# Fitting a minibinder to a Myxococcus carrier domain

The starting design is a 72-residue minibinder that rests its second and third helices against a carrier domain-containing protein from Myxococcus. Structures and binding outcomes here are all computed, and none is measured.

Target sequence: MTGDPTFEEKVIAMIAQAVPRRFRKAAITPELSLRKDLGIDSLGVASLLFRLEETFGVALDELASDVDLGRLHTVRDAIDMSRRLVEQARAAGPRAESA

Starting design: MSTAEAKALVDELSTELDNLPPDDRRGKRRILRQTKVIVEEAEEEHADDPDAADEAAELRRMANRIVRMIFQ

A model of the two together, with the target as the first chain:
Amino acid sequence: MTGDPTFEEKVIAMIAQAVPRRFRKAAITPELSLRKDLGIDSLGVASLLFRLEETFGVALDELASDVDLGRLHTVRDAIDMSRRLVEQARAAGPRAESA
Amino acid sequence: MSTAEAKALVDELSTELDNLPPDDRRGKRRILRQTKVIVEEAEEEHADDPDAADEAAELRRMANRIVRMIFQ
């Protein structure tokens, strides 16, 4: 790509890939409910985590320790979680980045 | 694959998850990916079958339990 999208834009694109066809929308905004508006359940969240690793080149070694499914309600929540996980993985050192 | 076959495979994955060390992230990641693939394939194959709708919903609930066990 000639220009990279922002982190938030990349996460929204990943969320769009997890949205079932019947729930697809022209625009995904941070206020939308993952479950009610986008049809994203726990398994859908798991799919997002796999795409985070692929997209940002990080190993999310603490998947079970930092993911709180009970607090993920909106797109904003998913963006915030994604930012924390990627920042944690990159702060852990060069090994996480080289994986 | 049939929904019955998918349920059997997801049940096997649930049993395998019970036997993993709690910190085996590679094993948990593999189980999570396999669960996702199995469920998505079954849902796609039976998307237009109203008799399969209840079975597909049950399969999805089984998969969601696996996800919650992994992230509990």

The binder's helix 2 lies along the target's L43, A46, S47 and F50, while helix 3 reaches from target D41 to a patch around target L49 and L69. Mutated positions always belong to the binder. Each design is built on and compared with the running best, initially the starting design.

## Helix 3 and its partners on helix 2

Which direction does binding move with V to T at position 67? This helix 3 valine sits against target S42, L43 and A46.

Prediction: Downward. T67 keeps only target S42. Threonine swaps a methyl for a hydroxyl, which probably suits the nonpolar L43 and A46 less well.

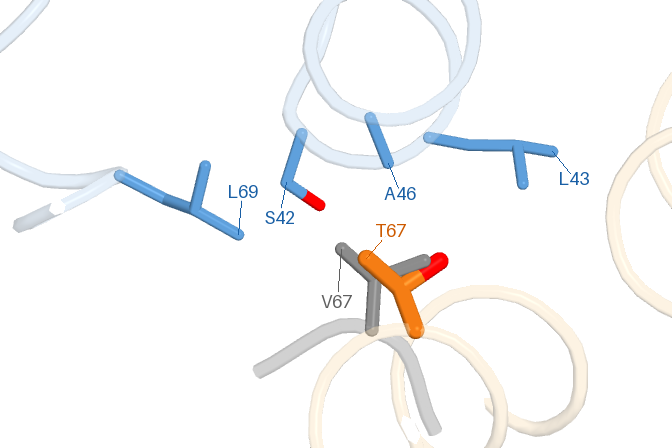
V to T at position 67 near target S42, L43 and A46, with the old side chain gray, the new one orange and target residues blue. These views use one predicted model apiece and draw its polar contacts as dashes; the text goes by what most predictions agree on, which may be fewer bonds.

Is F to V at position 71 a help, a hindrance or neither? The helix 3 ring nestles among the target's L49, L63, A64, V67 and L69.

Prediction: A large hindrance. V71 only grazes target A46 and A64, and the binder shifts. Valine seems too small to fill this hydrophobic patch.

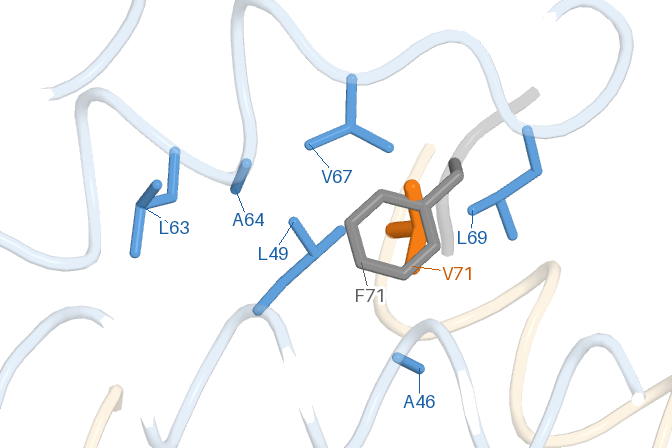
F to V at position 71, with target A46, L49, L63, A64, V67 and L69.

A design combines R to N at position 25, R to H at 29, R to M at 33 and V to K at 67. The helix 2 arginines meet target D61, F50, E53 and E54, and the valine meets target S42, L43 and A46. True or false: it binds about as well as the running best?

Prediction: False; it binds far worse. No reliable placement emerges. Removing salt bridges and putting a charge in a nonpolar site could both contribute.

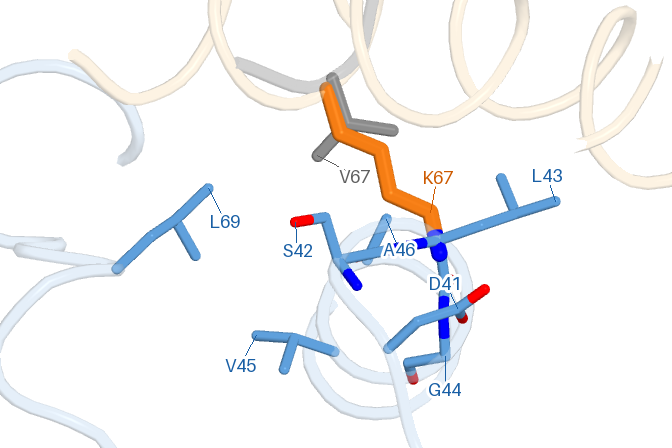
V to K at position 67, laid onto the earlier pose, with target S42, L43 and A46.

Would R to Q at position 33 make the binder better? The arginine lies against target F50 and forms a salt bridge with target E54.

Prediction: Probably not; it looks much worse. Q33 just brushes target S47, and the binder moves, breaking its N64 hydrogen bond to target D41. Shorter and uncharged, glutamine apparently cannot replace either of arginine's interactions.

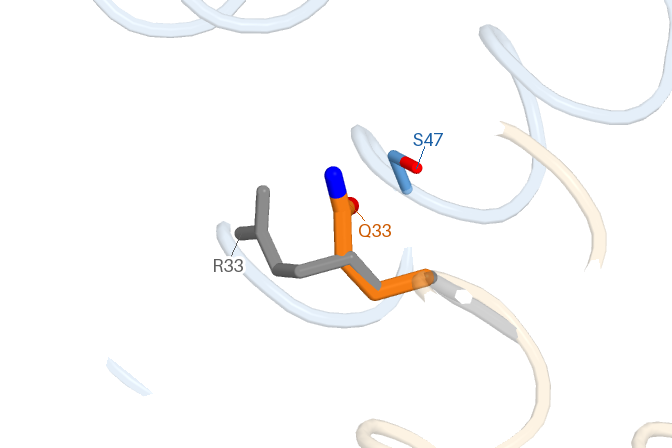
R to Q at position 33, with the old binder laid onto the new pose, beside target S47.

Is N to S at position 64 harmful or helpful? This helix 3 asparagine touches target S42 and hydrogen-bonds to target D41 and the backbone of L43.

Prediction: Very harmful. The binder has no dependable pose. An amide can donate and accept hydrogen bonds at once, and serine may be too short to reach both partners.

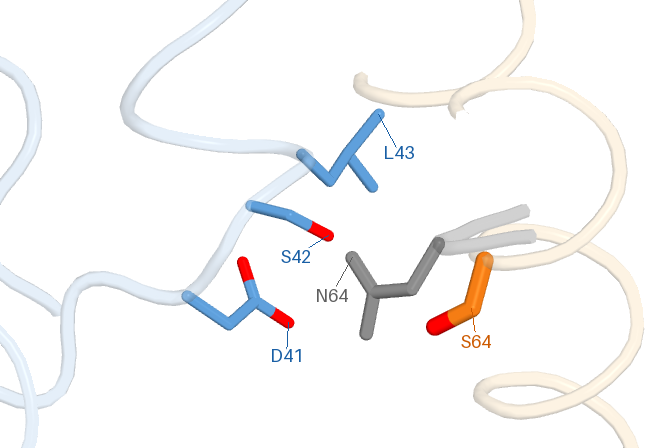
N to S at position 64, with target D41, S42 and L43.

What affinity change is expected from L to Y at position 32, V to A at 39, N to G at 64 and F to I at 71? Binder L32 covers target A46 and F50, V39 meets target L43, N64 bonds to target D41, and F71 fills the hydrophobic patch.

Prediction: A large decrease. The placement becomes uncertain. The design gives up both the amide and the ring, though no mutation can be blamed alone.

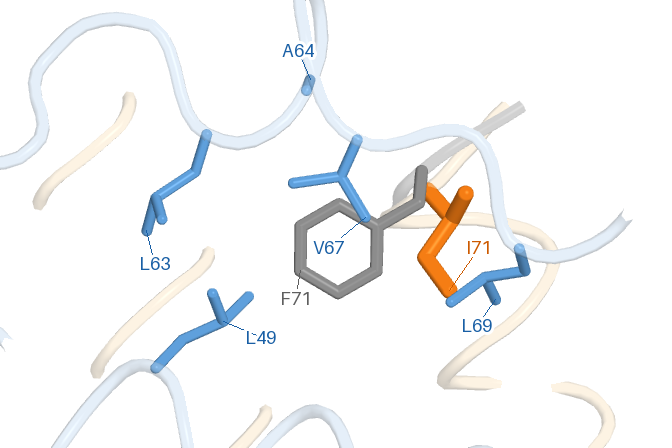
F to I at position 71, laid onto the earlier pose, with target L49, L63, A64, V67 and L69.

## The rim and the surface around target D41

Which way does binding move with R to Y at position 25, E to I at 40, E to P at 44 and R to K at 60? Binder R25 touches target D61, while E40 and E44 skim target S47 and R21, respectively. Binder R60 pairs with target D41 and leans on L43.

Prediction: Sharply downward. The pose changes. Y25 still meets target D61, but I40 and P44 make no lasting contact, and K60 hardly reaches target D41. The lost salt bridge and a proline within helix 2 are both plausible causes.

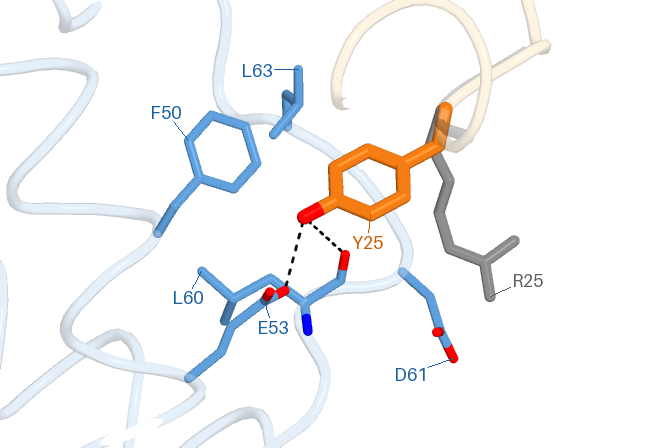
R to Y at position 25, with target F50, E53 and D61.

What is the verdict on K to R at position 28, E to R at 44, F to G at 71 and Q to Y at 72? Binder F71 occupies the hydrophobic patch, E44 skims target R21, and the others have no regular partner.

Prediction: A hindrance. G71 and both new arginines stay clear of the target, but Y72 settles on target L49 and A64, and binder R29 gains a salt bridge to target D61. The tyrosine may partly replace the missing ring, which could explain a milder predicted loss than with valine at 71.

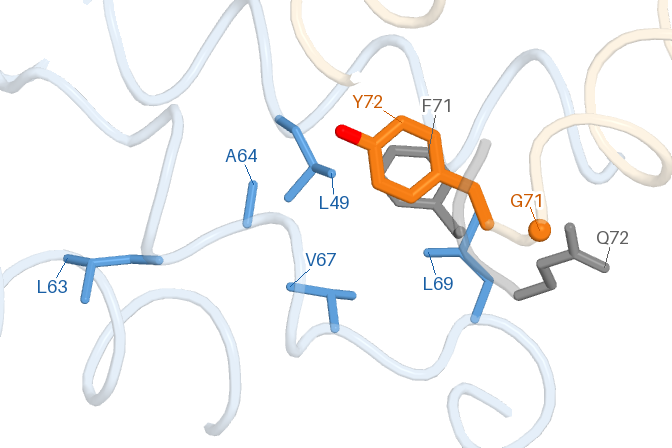
F to G at position 71 and Q to Y at 72, with target L49, A64 and L69.

Binder R60 forms a salt bridge with target D41 and rests on L43. True or false: R to D at position 60 leaves binding about the same?

Prediction: False; binding is far worse. D60 puts a negative charge beside target D41. Repulsion likely drives the accompanying shift, in which binder N64 also lets go of that aspartate.

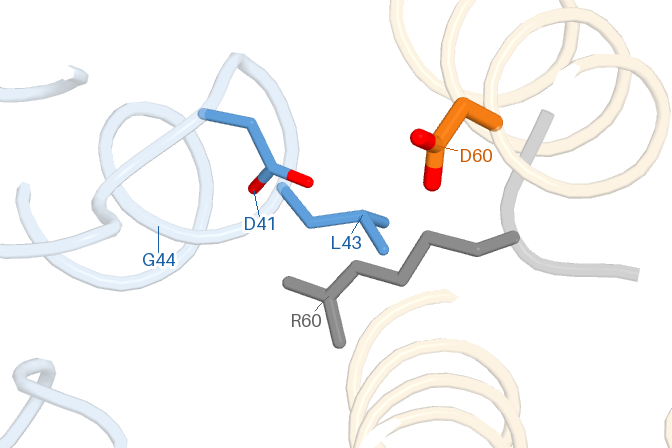
R to D at position 60, with target D41, L43 and G44.

Would V to L at position 67 improve the binder? The valine contacts target S42, L43 and A46.

Prediction: Probably not; it looks far worse. L67 keeps target S42 and L43 but loses A46, and the binder is displaced. Since leucine is also nonpolar, the likely problem is its bulk or shape.

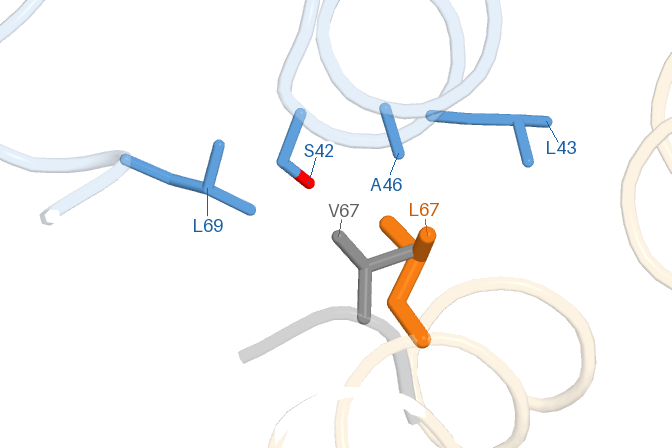
V to L at position 67, with target S42, L43 and A46.

Is it harmful or helpful to combine R to E at position 25, R to N at 33, E to L at 44 and R to K at 60? The arginines meet target D61, F50, E54, D41 and L43, while E44 skims target R21.

Prediction: Strongly harmful. No convincing arrangement is found. Losing positive charge opposite an acidic surface may be responsible, but the mutations cannot be separated.

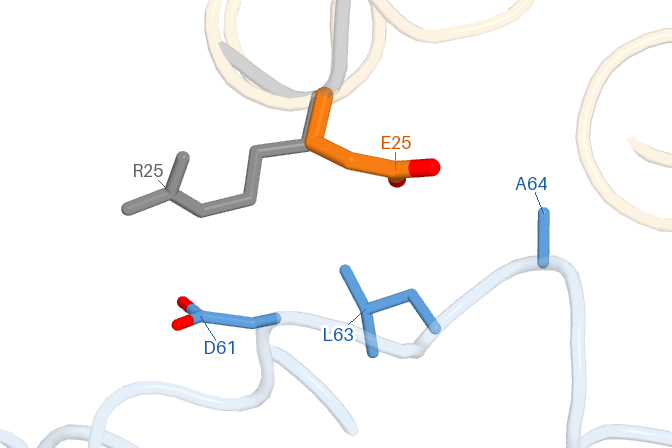
R to E at position 25, laid onto the earlier pose, with target D61, L63 and A64.

## Around target F50 and S42

What is the expected affinity change for R to M at position 29? This arginine lies on target F50 and pairs with target E53.

Prediction: An increase. M29 gives up the salt bridge, keeps target F50 and adds D61 and A64, while binder F71 loses target L63. A flexible nonpolar chain seems to fit this spot better than a charged one. This design becomes the running best.

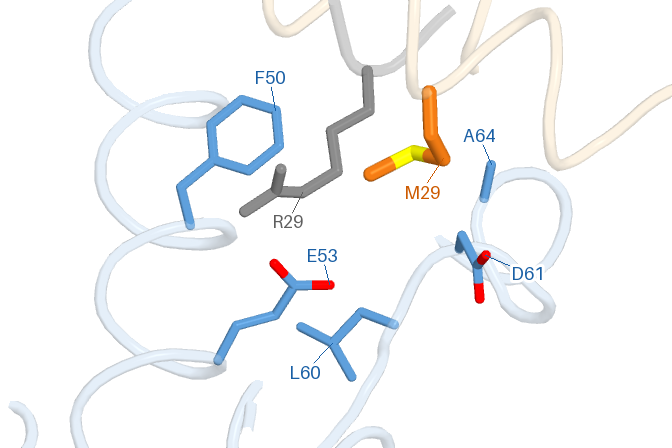
R to M at position 29, with target F50, E53, D61 and A64.

Where does binding go with M to F at position 29, E to D at 40, A to M at 63 and F to H at 71? Binder M29 touches target F50, D61 and A64, and E40 now hydrogen-bonds to target S47. Binder A63 meets target L43, and F71 fills the hydrophobic patch.

Prediction: Steeply downward. The pose cannot be trusted. Crowding at 29 or 63, shorter reach at 40 and a more polar ring at 71 are all possible causes.

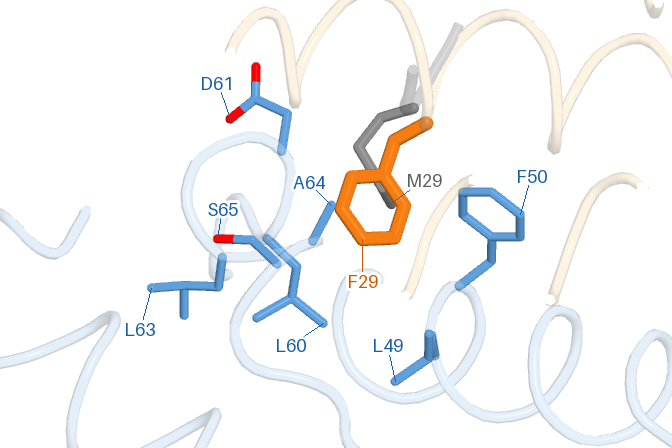
M to F at position 29, laid onto the earlier pose, with target F50, D61 and A64.

Do M to F at position 29, R to I at 33, R to D at 60 and R to Y at 68 together help, hinder or do neither? Binder M29 spans target F50, D61 and A64. The arginines at 33 and 60 now pair with target E53 and D41, respectively, while R68 grazes target S42 and L69.

Prediction: They hinder greatly. In a shifted pose, F29 keeps only target F50, I33 brushes target S47 and R51, and D60 and Y68 lack stable contacts. The missing salt bridges probably contribute.

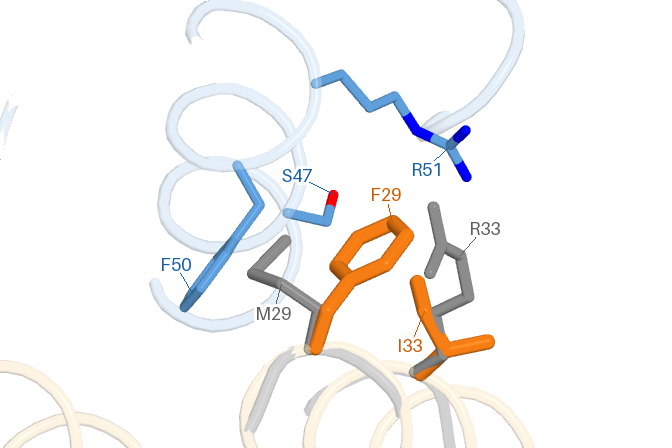
M to F at position 29 and R to I at 33, with the old binder laid onto the new pose, near target S47, F50 and R51.

Binder N64 bonds to target D41 and the L43 backbone, and touches S42. True or false: with N to H at position 64, binding about equals that of the running best?

Prediction: False; it is much worse. H64 still bonds to target D41 but loses S42 and the backbone bond, and binder R33 parts from target E53. Together with the serine result, this suggests that the site needs asparagine's particular geometry.

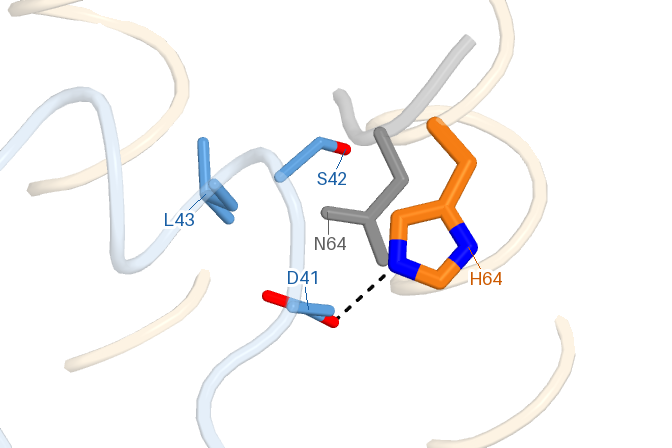
N to H at position 64, with target D41, S42 and L43.

Would K to V at position 36, E to L at 55, V to T at 67 and R to E at 68 make the binder better? Binder K36 lies on target S47 and F50, and E55 has no regular partner. Binder V67 meets target S42, L43 and A46, and R68 grazes target S42 and L69.

Prediction: Probably, yes. V36 covers target L43, A46, S47 and F50, while L55 stays out of contact. T67 touches only target S42, E68 hydrogen-bonds to that serine, and binder N64 gains a bond to its backbone. Threonine at 67 was unfavorable alone, so V36 may compensate by covering the surface it leaves, though no mutation can take sole credit. All four carry forward in the new running best.

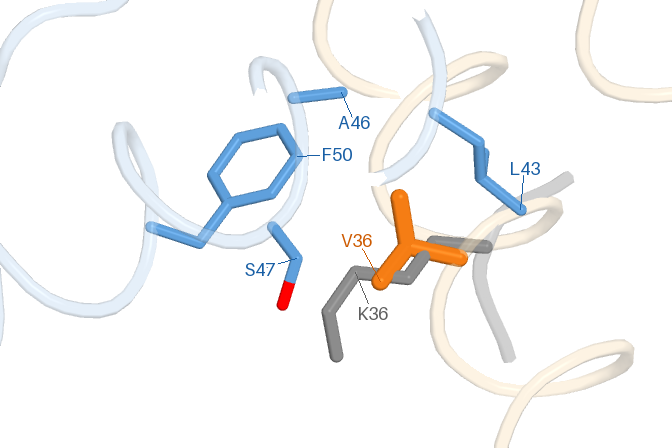
K to V at position 36, with target L43, A46, S47 and F50.

Are M to L at position 29, R to E at 33, E to Q at 40 and N to K at 64 jointly harmful or helpful? Binder M29 now touches target D61 and A64, and R33 lies on target F50 and pairs with E53 and D61. Binder E40 bonds to target S47, and N64 to target D41 and the nearby backbone.

Prediction: Very harmful. No credible pose remains. Reversing the charge at 33 and removing the amide at 64 are likely contributors, though neither is isolated here.

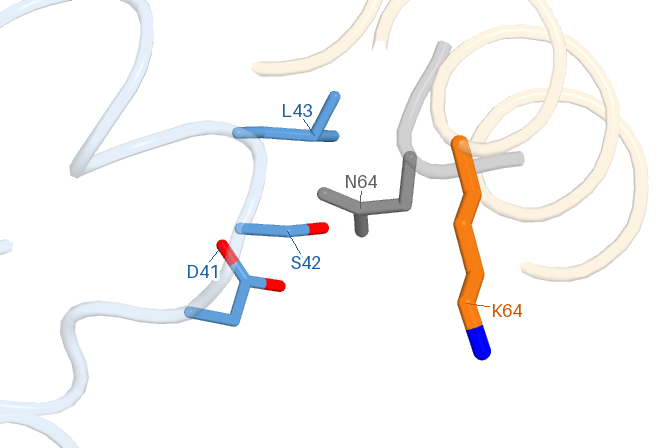
N to K at position 64, with target D41, S42 and L43.

## What this target wants from a binder

The best design overall carries R to M at position 29, K to V at 36, E to L at 55, V to T at 67 and R to E at 68. It is predicted to bind far better than the starting design, with a confidently modelled interface.

Final design: MSTAEAKALVDELSTELDNLPPDDRRGKMRILRQTVVIVEEAEEEHADDPDAADLAAELRRMANRITEMIFQ

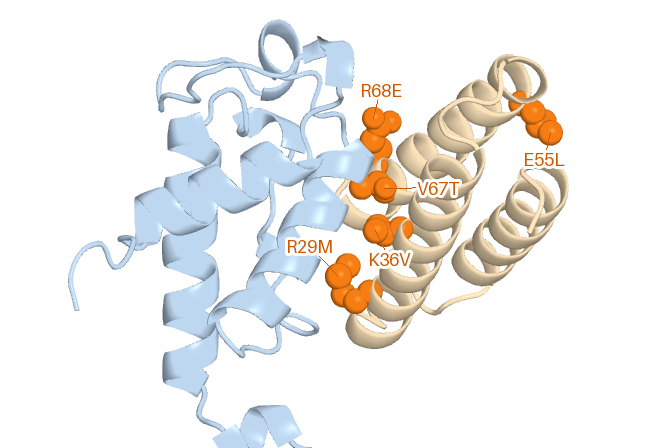
The whole final complex, with the target pale blue, the binder pale orange and side chains that differ from the start as orange spheres.

The predictions favor a nonpolar core with well-placed polar anchors. Binder F71 supplies a large ring for the target's L49, A64, V67 and L69. Binder L32, V36, V39 and A63 cover the face formed by target L43, A46 and F50, and flexible M29 reaches target D61 and A64.

They also favor asparagine at 64 for target D41 and the adjoining backbone, arginine at 60 for target D41, and arginine at 33 for target F50, E53 and D61. At the rim, binder R25 and R26 meet target E62, while E40 and E68 bond to target S47 and S42, respectively. Position 67 appears to need a compact side chain, with threonine favorable only as part of a combination.

The predictions argue against shrinking the ring at 71, adding bulk at 67, replacing the amide at 64, neutralizing 33 or placing an acid at 60.